The target is a putative helicase from Micrococcaceae: MMVRNALFRRVELFADERDRILGELDEVSGWDADAWADAMDDYFDAYDDIYTDAEARSPKLVQIDDNVREHPGIWKVQQTFADPEDNFDWGIRAEVDLAASDDAGYPVLKILSVGEF

The starting antibody Fv, with its heavy chain (HC) and light chain (LC) each numbered sequentially: VH: DVQLQESGPSLVKPSQTLSLTCSVTGDSITKRRLSWIRKFPGNRLEYMGFVTKVDDTNYNPSLKSRISITRDTSKNQYYLDLNSVTTEDTATYYCANRSYKYWGQGTLVTVSA VL: DIVLTQSPATLSVTPGNSVSLSCRASQSVNNRLHWYQQKSHESPRLLIKYASELLSGIPSRFSGSGSGTDFTLSINSVETEDFGMYFCQQRTGYPYTFGGGTKLEIK

Modelled complex:
């Protein structure tokens, strides 16, 4: 699924502390390199690691709300981080702009927050 | 808890390379970004650069081609090399973690003929 | 480079009184302004992140305010262990920069 891949790519970049690359992806939604670095500072102060293995990629850690009647043209999506303590209390909340995604040929995400739920 | 400790020579001659080590204990921060900062006489602090767990680097443009920051994960160590030093590079050198919450104690390096 | 200007350069205060330290940025840094204390022969100690968020373990007499270009660190009822240097730092863009510092000393 293209949306799940787009979300998990951001988890992989987060794990590698690639805040500059993340900023290039998300600065148009206000999530520039500094915003991503801020989230990394807080997350890595709380946890020593963020997992990117098959279990971290599990569909159960992704929520997609596709109710376009309540939010026309928008999917609301969430990717939960797999942390070493199994708290599952951090993640990415975003919206997928369906029209922009159709035009682009890939998911166009607007990052709403990266942090503790 | 994280502990950082800088080490290296306290005296370097002009035109030589200043080489410092930051040793890390108390946590596995070899998987994390580590920054170098220096403090000049007169209390001016300068961000020098960082290296990440995937060897991405960012360097202050003022240091450009003179600076190299590297790491050795097997030793939990990070390294600063500053080439072609002058007396204006005399400073106390610090390493710090990504959030600047943990700093080493600092090491004074004097550049003098 | 974003220039941070701290004032005053030196501030003399009698313990028990309150003080405010200023940090002004040459362009907006939003809320990405951080405050450090550095005592003689010690490393910098992060006090406040994001202009106003007090780090755990820092006494509540410290507070921060401001956004954009004008920032203030306030210390209510200064104690003897508070004397030393105070630096602001911006993390809006590279290179990160620090202010020139304010020396807080006993009057």
């Amino acid at each position: 699924m293209m949306v799940r891949n787009a979300l998990f790519r951001r988890v992989e970049l987060f794990a590698d502390e690639r805040d500059r690359i993340l900023g290039e992806l998300d600065e148009v939604s206000g999530w520039d390199a500094d915003a991503w670095a801020d989230a990394m500072d807080d997350y890595f102060d709380a946890y020593d690691d963020i997992y990117t293995d098959a279990e971290a990629r599990s569909p159960k850690l992704v929520q997609i709300d596709d109710n376009v009647r309540e939010h026309p043209g928008i999917w609301k999506v969430q990717q939960t981080f797999a942390d070493p303590e199994d708290n599952f209390d951090w993640g990415i909340r975003a919206e997928v702009d369906l029209a922009a995604s159709d035009d682009a040929g890939y998911p166009v995400l607007k990052i709403l927050s990266v942090g503790e739920f | 808890d994280v502990q950082l400790q800088e080490s290296g020579p306290s005296l370097v001659k002009p035109s030589q390379t200043l080489s410092l080590t930051c040793s890390v204990t108390g946590d596995s921060i070899t998987k994390r970004r580590l920054s170098w900062i220096r403090k000049f006489p007169g209390n001016r602090l300068e961000y020098m650069g960082f290296v990440t767990k995937v060897d991405d680097t960012n360097y202050n443009p003022s240091l450009k081609s003179r600076i190299s920051i590297t790491r050795d994960t097997s030793k939990n160590q990070y390294y600063l090399d500053l080439n072609s030093v002058t007396t204006e590079d005399t400073a106390t050198y610090y390493c710090a973690n990504r959030s600047y919450k943990y700093w080493g104690q600092g090491t004074l390096v004097t550049v003098s003929a | 480079d974003i220039v941070l200007t701290q004032s005053p350069a030196t501030l003399s205060v009698t313990p028990g009184n309150s003080v405010s330290l200023s940090c002004r940025a040459s362009q907006s840094v939003n809320n990405r302004l951080h405050w450090y204390q550095q005592k003689s022969h010690e490393s910098p100690r992060l006090l406040i992140k994001y202009a106003s968020e007090l780090l755990s373990g820092i006494p509540s007499r410290f507070s921060g305010s401001g956004s954009g270009t004008d920032f203030t660190l306030s210390i209510n009822s200064v104690e003897t262990e508070d004397f030393g240097m105070y630096f602001c730092q911006q993390r809006t863009g590279y290179p990160y920069t620090f202010g020139g510092g304010t020396k807080l000393e006993i009057k």

Every structure and outcome here comes from computational prediction, with nothing measured in a laboratory.

LC Arg32 rests against target Asp34 and forms a salt bridge with target Asp38, to which LC Tyr50 hydrogen-bonds. What happens to binding when the antibody carries LC Arg32Gly + LC Tyr50Phe?

Prediction: Binding probably deteriorates sharply, and the starting Fv remains the working design. No reliable pose emerges. Removing a positive charge and a hydroxyl likely leaves this acidic helix short of partners.

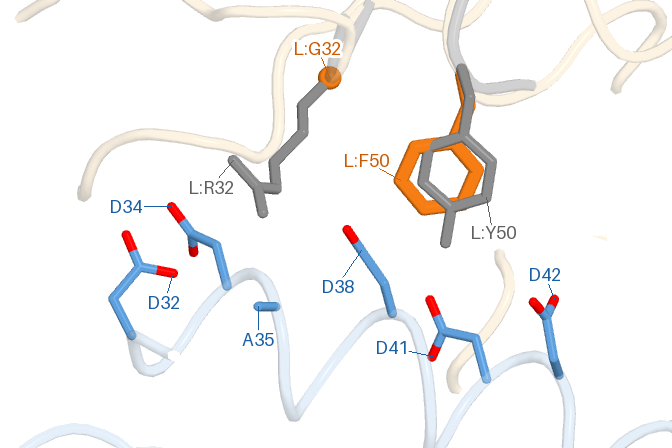
LC Arg32Gly + LC Tyr50Phe are overlaid on the earlier pose near target Asp34 and Asp38, with old side chains gray, new ones orange and target residues blue. In every panel, a dashed line is a polar contact in that particular model; some don't hold up in repeat predictions, and the text doesn't count them.

HC Lys31 pairs with target Asp49, HC Arg98 bridges target Glu17 and Asp41, and LC Gly93 has no stable contact. Does HC Lys31Gln + HC Arg98Val + LC Gly93Leu hold the target more firmly than the working design does?

Prediction: No, far less firmly. The complex cannot be placed with confidence. Lost attraction to the target's carboxylates is a plausible cause.

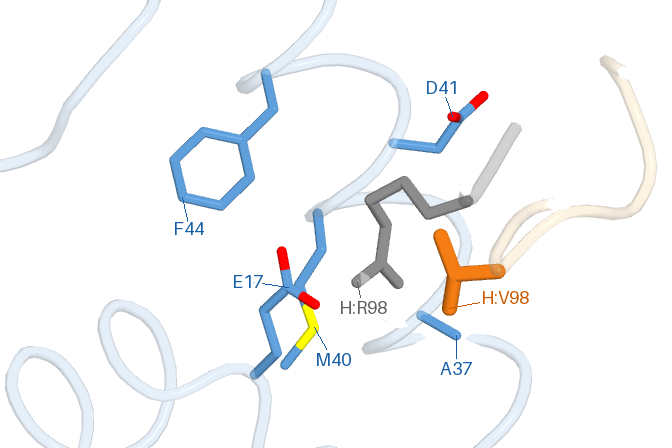
HC Arg98Val is shown with target Glu17, Met40, Asp41 and Phe44.

HC Asp56 pairs with target Arg18, HC Thr57 has no regular partner, and HC Arg98 supplements its salt bridges by lying against target Met40 and Phe44. Which better describes HC Asp56Glu + HC Thr57Val + HC Arg98Ser: a stronger binder or a weaker one?

Prediction: A much weaker one, with an uncertain pose. Glutamate keeps the negative charge, so suspicion falls on losing the arginine, although that mutation is not tested alone.

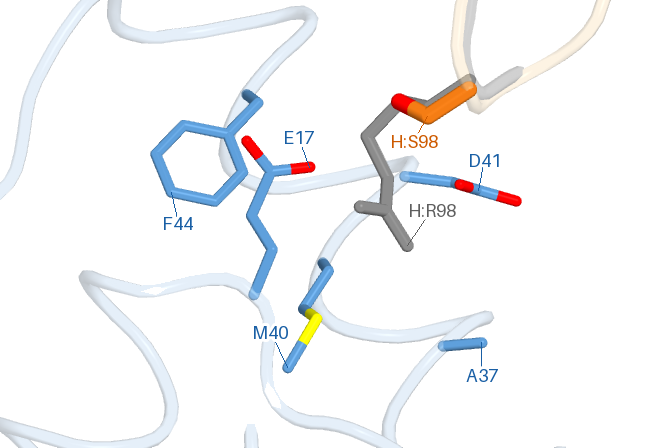
HC Arg98Ser is overlaid on the earlier pose beside target Glu17, Asp41 and Phe44.

HC Arg32 engages target Asp48 and the backbone of target Phe44 and Tyr47, while HC Asp56 and LC Arg32 pair with target Arg18 and Asp38, respectively. With HC Arg32Ile + HC Asp56Phe + LC Arg32Tyr, is binding tightened or loosened?

Prediction: Greatly loosened, by the look of it. No convincing arrangement appears, probably because bulky neutral side chains cannot replace complementary charges.

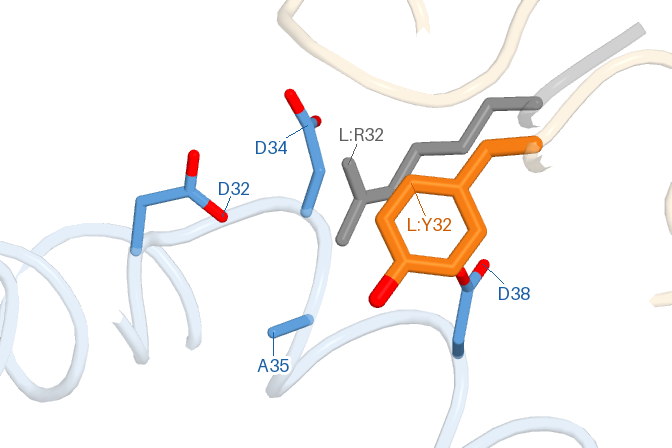
LC Arg32Tyr appears near target Asp34 and Asp38.

Consider HC Asp56Thr + LC Gly93Arg + LC Tyr96Val, which changes the partner of target Arg18 and two CDR-L3 residues without lasting contacts. Does it raise, lower or preserve binding?

Prediction: It lowers binding substantially and leaves the pose unresolved. The missing salt bridge could be responsible, as could a reshaped CDR-L3.

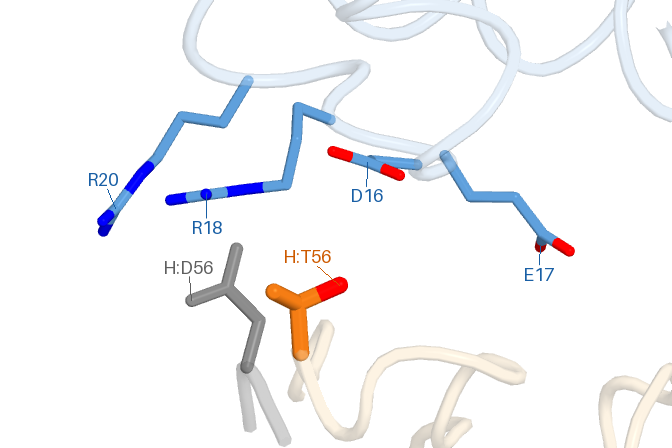
HC Asp56Thr is shown with target Asp16, Arg18 and Arg20.

LC Arg91, in CDR-L3, forms a salt bridge with target Asp41. Is binding diminished in the LC Arg91Gln variant?

Prediction: Yes, greatly diminished, with no dependable pose. Glutamine is polar but neutral, so this lone mutation suggests that the working design needs arginine's charge or reach here.

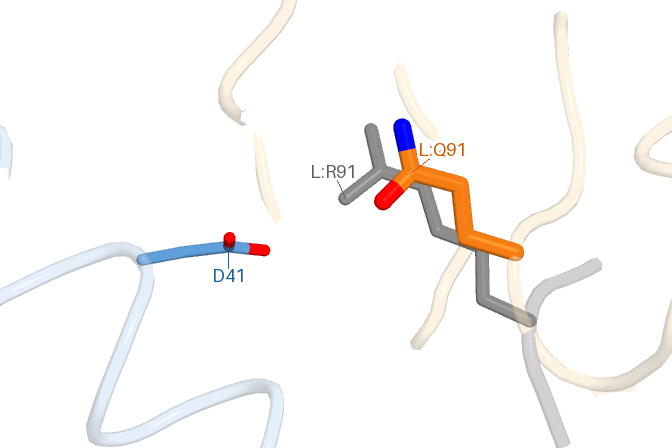
LC Arg91Gln appears beside target Asp41.

In CDR-H1, HC Asp27 sits near the similarly charged target Asp48, with which HC Arg32 pairs. What happens to binding with HC Asp27His + HC Arg32Met?

Prediction: Binding probably deteriorates, and the new contacts are uncertain. Any relief from repulsion seems outweighed by losing arginine's salt bridge and backbone hydrogen bonds.

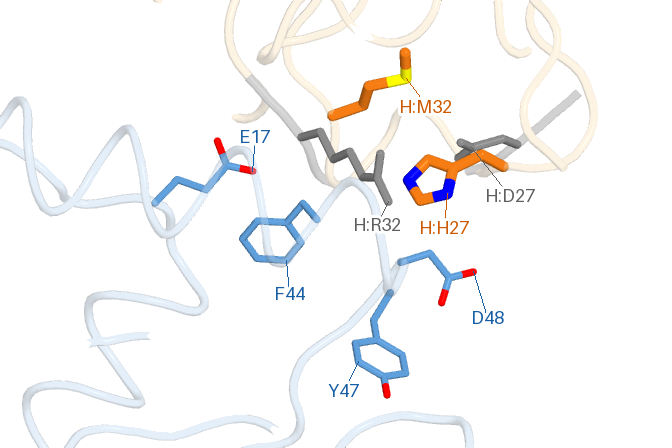
HC Asp27His + HC Arg32Met are shown with target Phe44, Tyr47 and Asp48.

HC Val54, in CDR-H2, nestles against target Asp16 and Arg18, while LC Gly93 has no fixed partner. Does HC Val54Arg + LC Gly93Ile leave the target more firmly bound?

Prediction: No, much less firmly. Without a trustworthy pose, the cause is open: arginine may repel target Arg18, or CDR-L3 may need its glycine, since every variant replacing it fares badly.

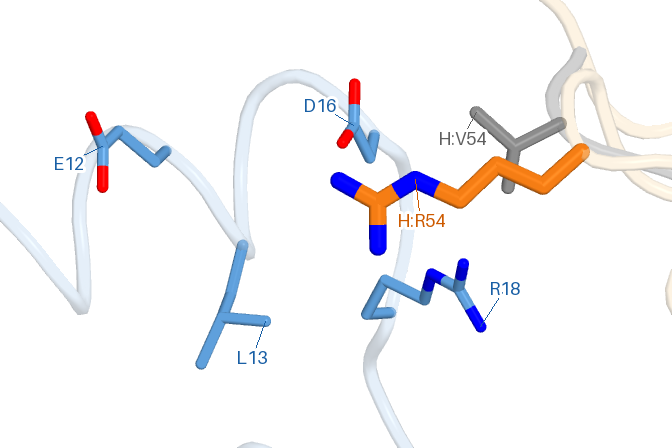
HC Val54Arg is overlaid on the earlier pose near target Asp16 and Arg18.

HC Ile29, in CDR-H1, makes no consistent contact, and HC Asn58, in CDR-H2, only grazes target Arg20. Is HC Ile29Lys + HC Asn58Glu a stronger binder than the working design, or a weaker one?

Prediction: A much stronger binder, and both mutations are carried forward. HC Lys29 settles against target Asp48, and HC Glu58 forms a salt bridge with target Arg20, although HC Lys53 lets go of target Asp16. Each new charge complements the target loop it faces, which may explain their joint gain.

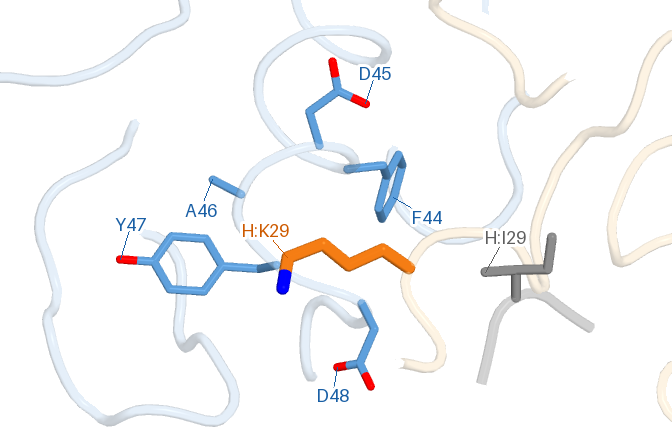
HC Ile29Lys is shown near target Asp45 and Asp48, with the old binder overlaid on the new pose.

HC Phe50 has no stable contact, whereas HC Arg98 and LC Arg91 converge on target Asp41. With HC Phe50Tyr + HC Arg98Tyr + LC Arg91Gly, is binding tightened or loosened?

Prediction: Severely loosened, it seems, with no credible pose. Stripping positive charge from around target Asp41 is the likely reason, in line with LC Arg91Gln.

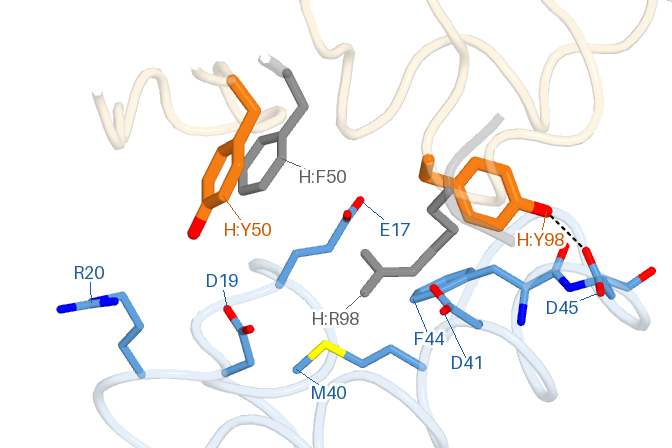
HC Phe50Tyr + HC Arg98Tyr appear with target Glu17, Arg20, Asp41 and Phe44.

Consider HC Thr30Lys, at a CDR-H1 position with no persistent target contact. Does it raise, lower or preserve binding?

Prediction: It lowers binding, so threonine stays. The lysine gains a salt bridge with target Asp49, so the contacts do not explain the decline.

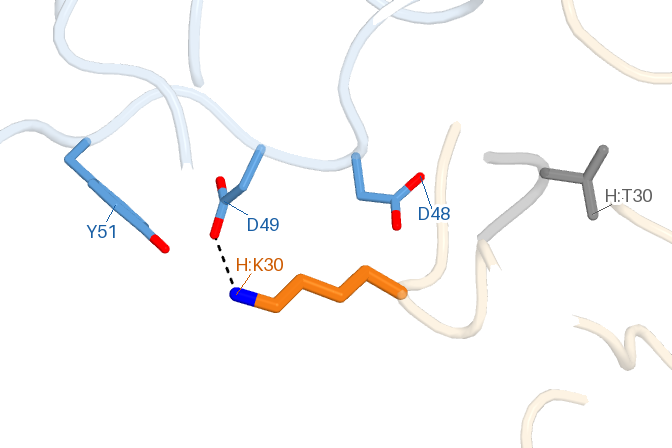
HC Thr30Lys is shown near target Asp48 and Asp49, with the old binder overlaid on the new pose.

LC Pro95 sits in CDR-L3 without a regular target partner. Is binding diminished in the LC Pro95Gln variant?

Prediction: No, it is greatly enhanced, and the mutation joins the working design. The glutamine makes no lasting contact itself, but neighboring LC Tyr94 now hydrogen-bonds to target Asp19 and the backbone of target Arg20. Removing proline's backbone constraint may let the loop bring that tyrosine into place.

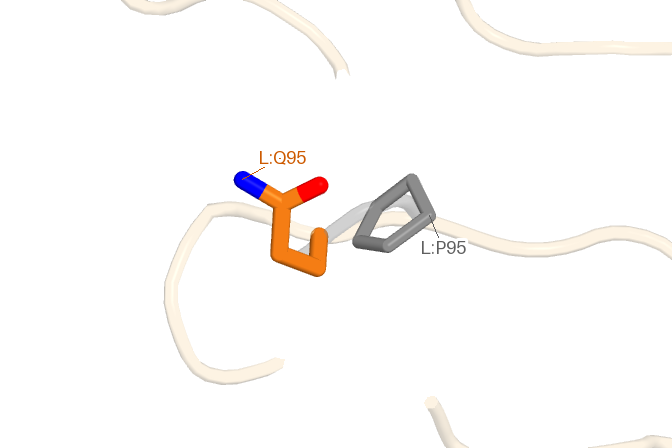
LC Pro95Gln is shown with no target residue close enough to draw.

HC Glu58 pairs with target Arg20, LC Arg32 pairs with target Asp38, and LC Thr92 brushes target Asp34. What happens to binding with HC Glu58Trp + LC Arg32Asn + LC Thr92His?

Prediction: Binding probably deteriorates markedly. The tryptophan finds no stable partner, and LC Tyr50 loses its hydrogen bond to target Asp38. LC Asn32 and LC His92 hydrogen-bond to target Asp34, apparently a poor exchange for salt bridges.

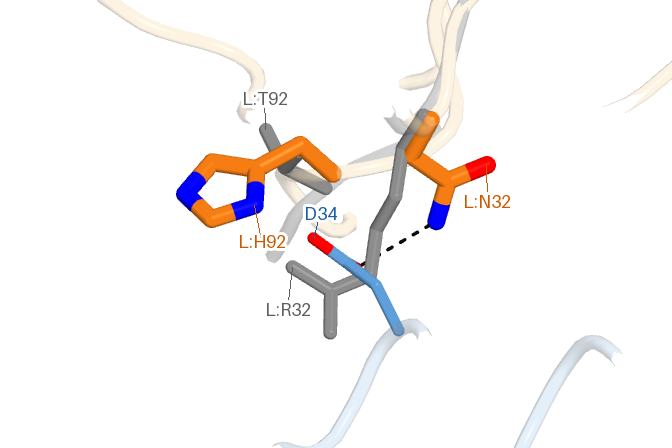
LC Arg32Asn + LC Thr92His appear by target Asp34, with the old binder overlaid on the new pose.

HC Asp56 and HC Glu58 pair with target Arg18 and Arg20, and HC Arg98 with target Glu17 and Asp41. Does HC Asp56Asn + HC Glu58Val + HC Arg98Gln hold the target more firmly?

Prediction: No, far less firmly. HC Asn56 still lies against target Arg18, but the valine and glutamine only skim the surface. The loss of these salt bridges likely drives the decline.

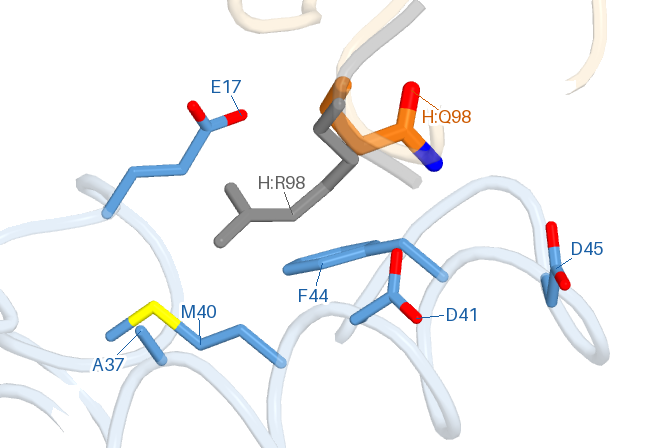
HC Arg98Gln is shown with target Glu17, Asp41, Phe44 and Asp45.

HC Arg33 forms a salt bridge with target Asp19, LC Tyr50 hydrogen-bonds to target Asp38, and LC Tyr94 touches target Asp19, Arg20 and Ala33. Is HC Arg33Ser + LC Tyr50Trp + LC Tyr94Gly a stronger binder or a weaker one?

Prediction: A far weaker one. Serine hydrogen-bonds to target Glu17 but forfeits the salt bridge, tryptophan meets target Asp38 without a hydrogen bond, and glycine hardly reaches the target. Any of these losses could contribute.

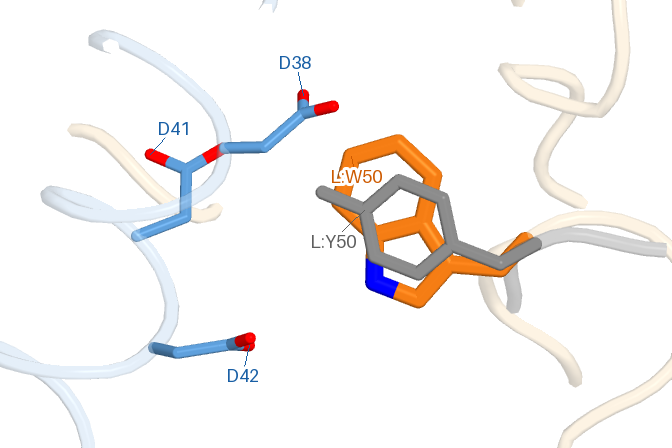
LC Tyr50Trp appears beside target Asp38, Asp41 and Asp42.

Framework residue LC Lys49 pairs with target Asp42, while LC Asn30 and LC Leu55 lack consistent contacts. With LC Asn30Gly + LC Lys49Arg + LC Leu55Val, is binding tightened or loosened?

Prediction: Tightened, by the look of it, and all three mutations are kept. LC Arg49 retains the salt bridge. Elsewhere, HC Lys101 pairs with target Asp45 as HC Ser99 loses its hydrogen bond there, and HC Arg33 and HC Arg98 gain hydrogen bonds to the target backbone. A small shift across the interface may be responsible, though no single mutation can be credited.

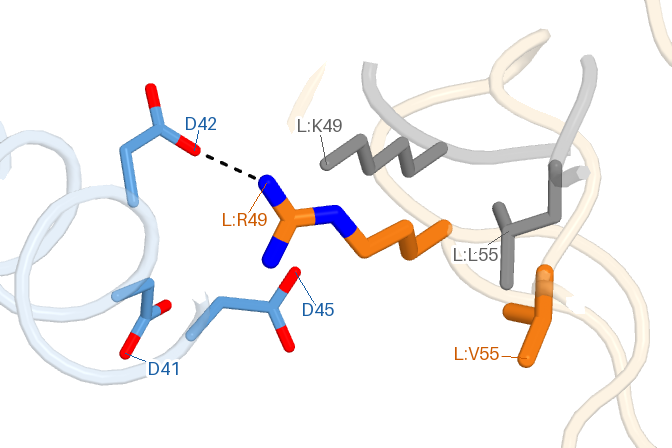
LC Lys49Arg + LC Leu55Val are shown with target Asp41, Asp42 and Asp45.

Consider HC Asp56Thr + LC Tyr94Leu, which replaces the partner of target Arg18 and the tyrosine bonded to target Asp19 and Arg20. Does it raise, lower or preserve binding?

Prediction: It lowers binding, and the working design is unchanged. Threonine still touches target Arg18, and leucine target Asp19 and Arg20, but packing alone seems unable to replace the salt bridge and hydrogen bonds.

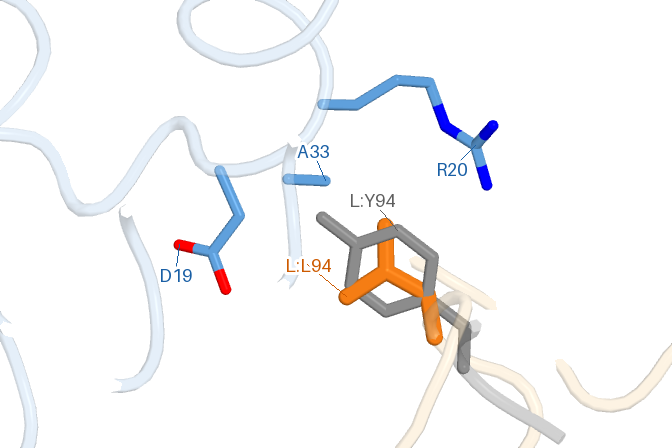
LC Tyr94Leu appears with target Asp19, Arg20 and Ala33.

The best design overall, predicted to bind far better than the start, carries HC Ile29Lys + HC Asn58Glu + LC Asn30Gly + LC Lys49Arg + LC Leu55Val + LC Pro95Gln: VH: DVQLQESGPSLVKPSQTLSLTCSVTGDSKTKRRLSWIRKFPGNRLEYMGFVTKVDDTEYNPSLKSRISITRDTSKNQYYLDLNSVTTEDTATYYCANRSYKYWGQGTLVTVSA VL: DIVLTQSPATLSVTPGNSVSLSCRASQSVGNRLHWYQQKSHESPRLLIRYASELVSGIPSRFSGSGSGTDFTLSINSVETEDFGMYFCQQRTGYQYTFGGGTKLEIK

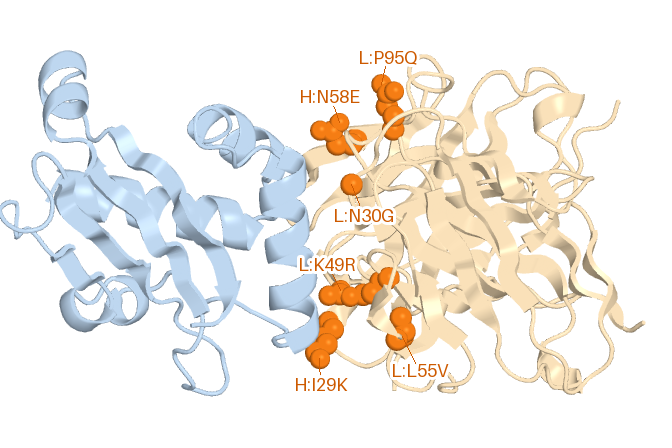
The whole final complex shows the target in pale blue and the binder in pale orange, with side chains that differ from the start as orange spheres.

The predictions favor a binder that matches this largely acidic target charge by charge. Along the helix, long basic side chains carry the interface: LC Arg32 meets target Asp38, HC Arg98 target Asp41, LC Arg49 target Asp42, and HC Lys101 target Asp45, with HC Lys29 just beyond at target Asp48. LC Arg91 also seems worth keeping, since replacing it alone is costly in the starting design, although its salt bridge is not among the final contacts.

The target loop of mixed charge calls for both signs, with HC Arg32 and HC Arg33 facing target Glu17 and Asp19, and HC Asp56 and HC Glu58 facing target Arg18 and Arg20. The predictions also favor LC Tyr50 and LC Tyr94, which combine packing with hydrogen bonding, and glutamine over proline at LC position 95.

They disfavor variants that neutralize paired charges or replace LC Gly93, though most of that evidence comes from combined mutations. Nor do they reward every added positive charge: HC Thr30Lys gains a salt bridge and is still predicted to weaken binding.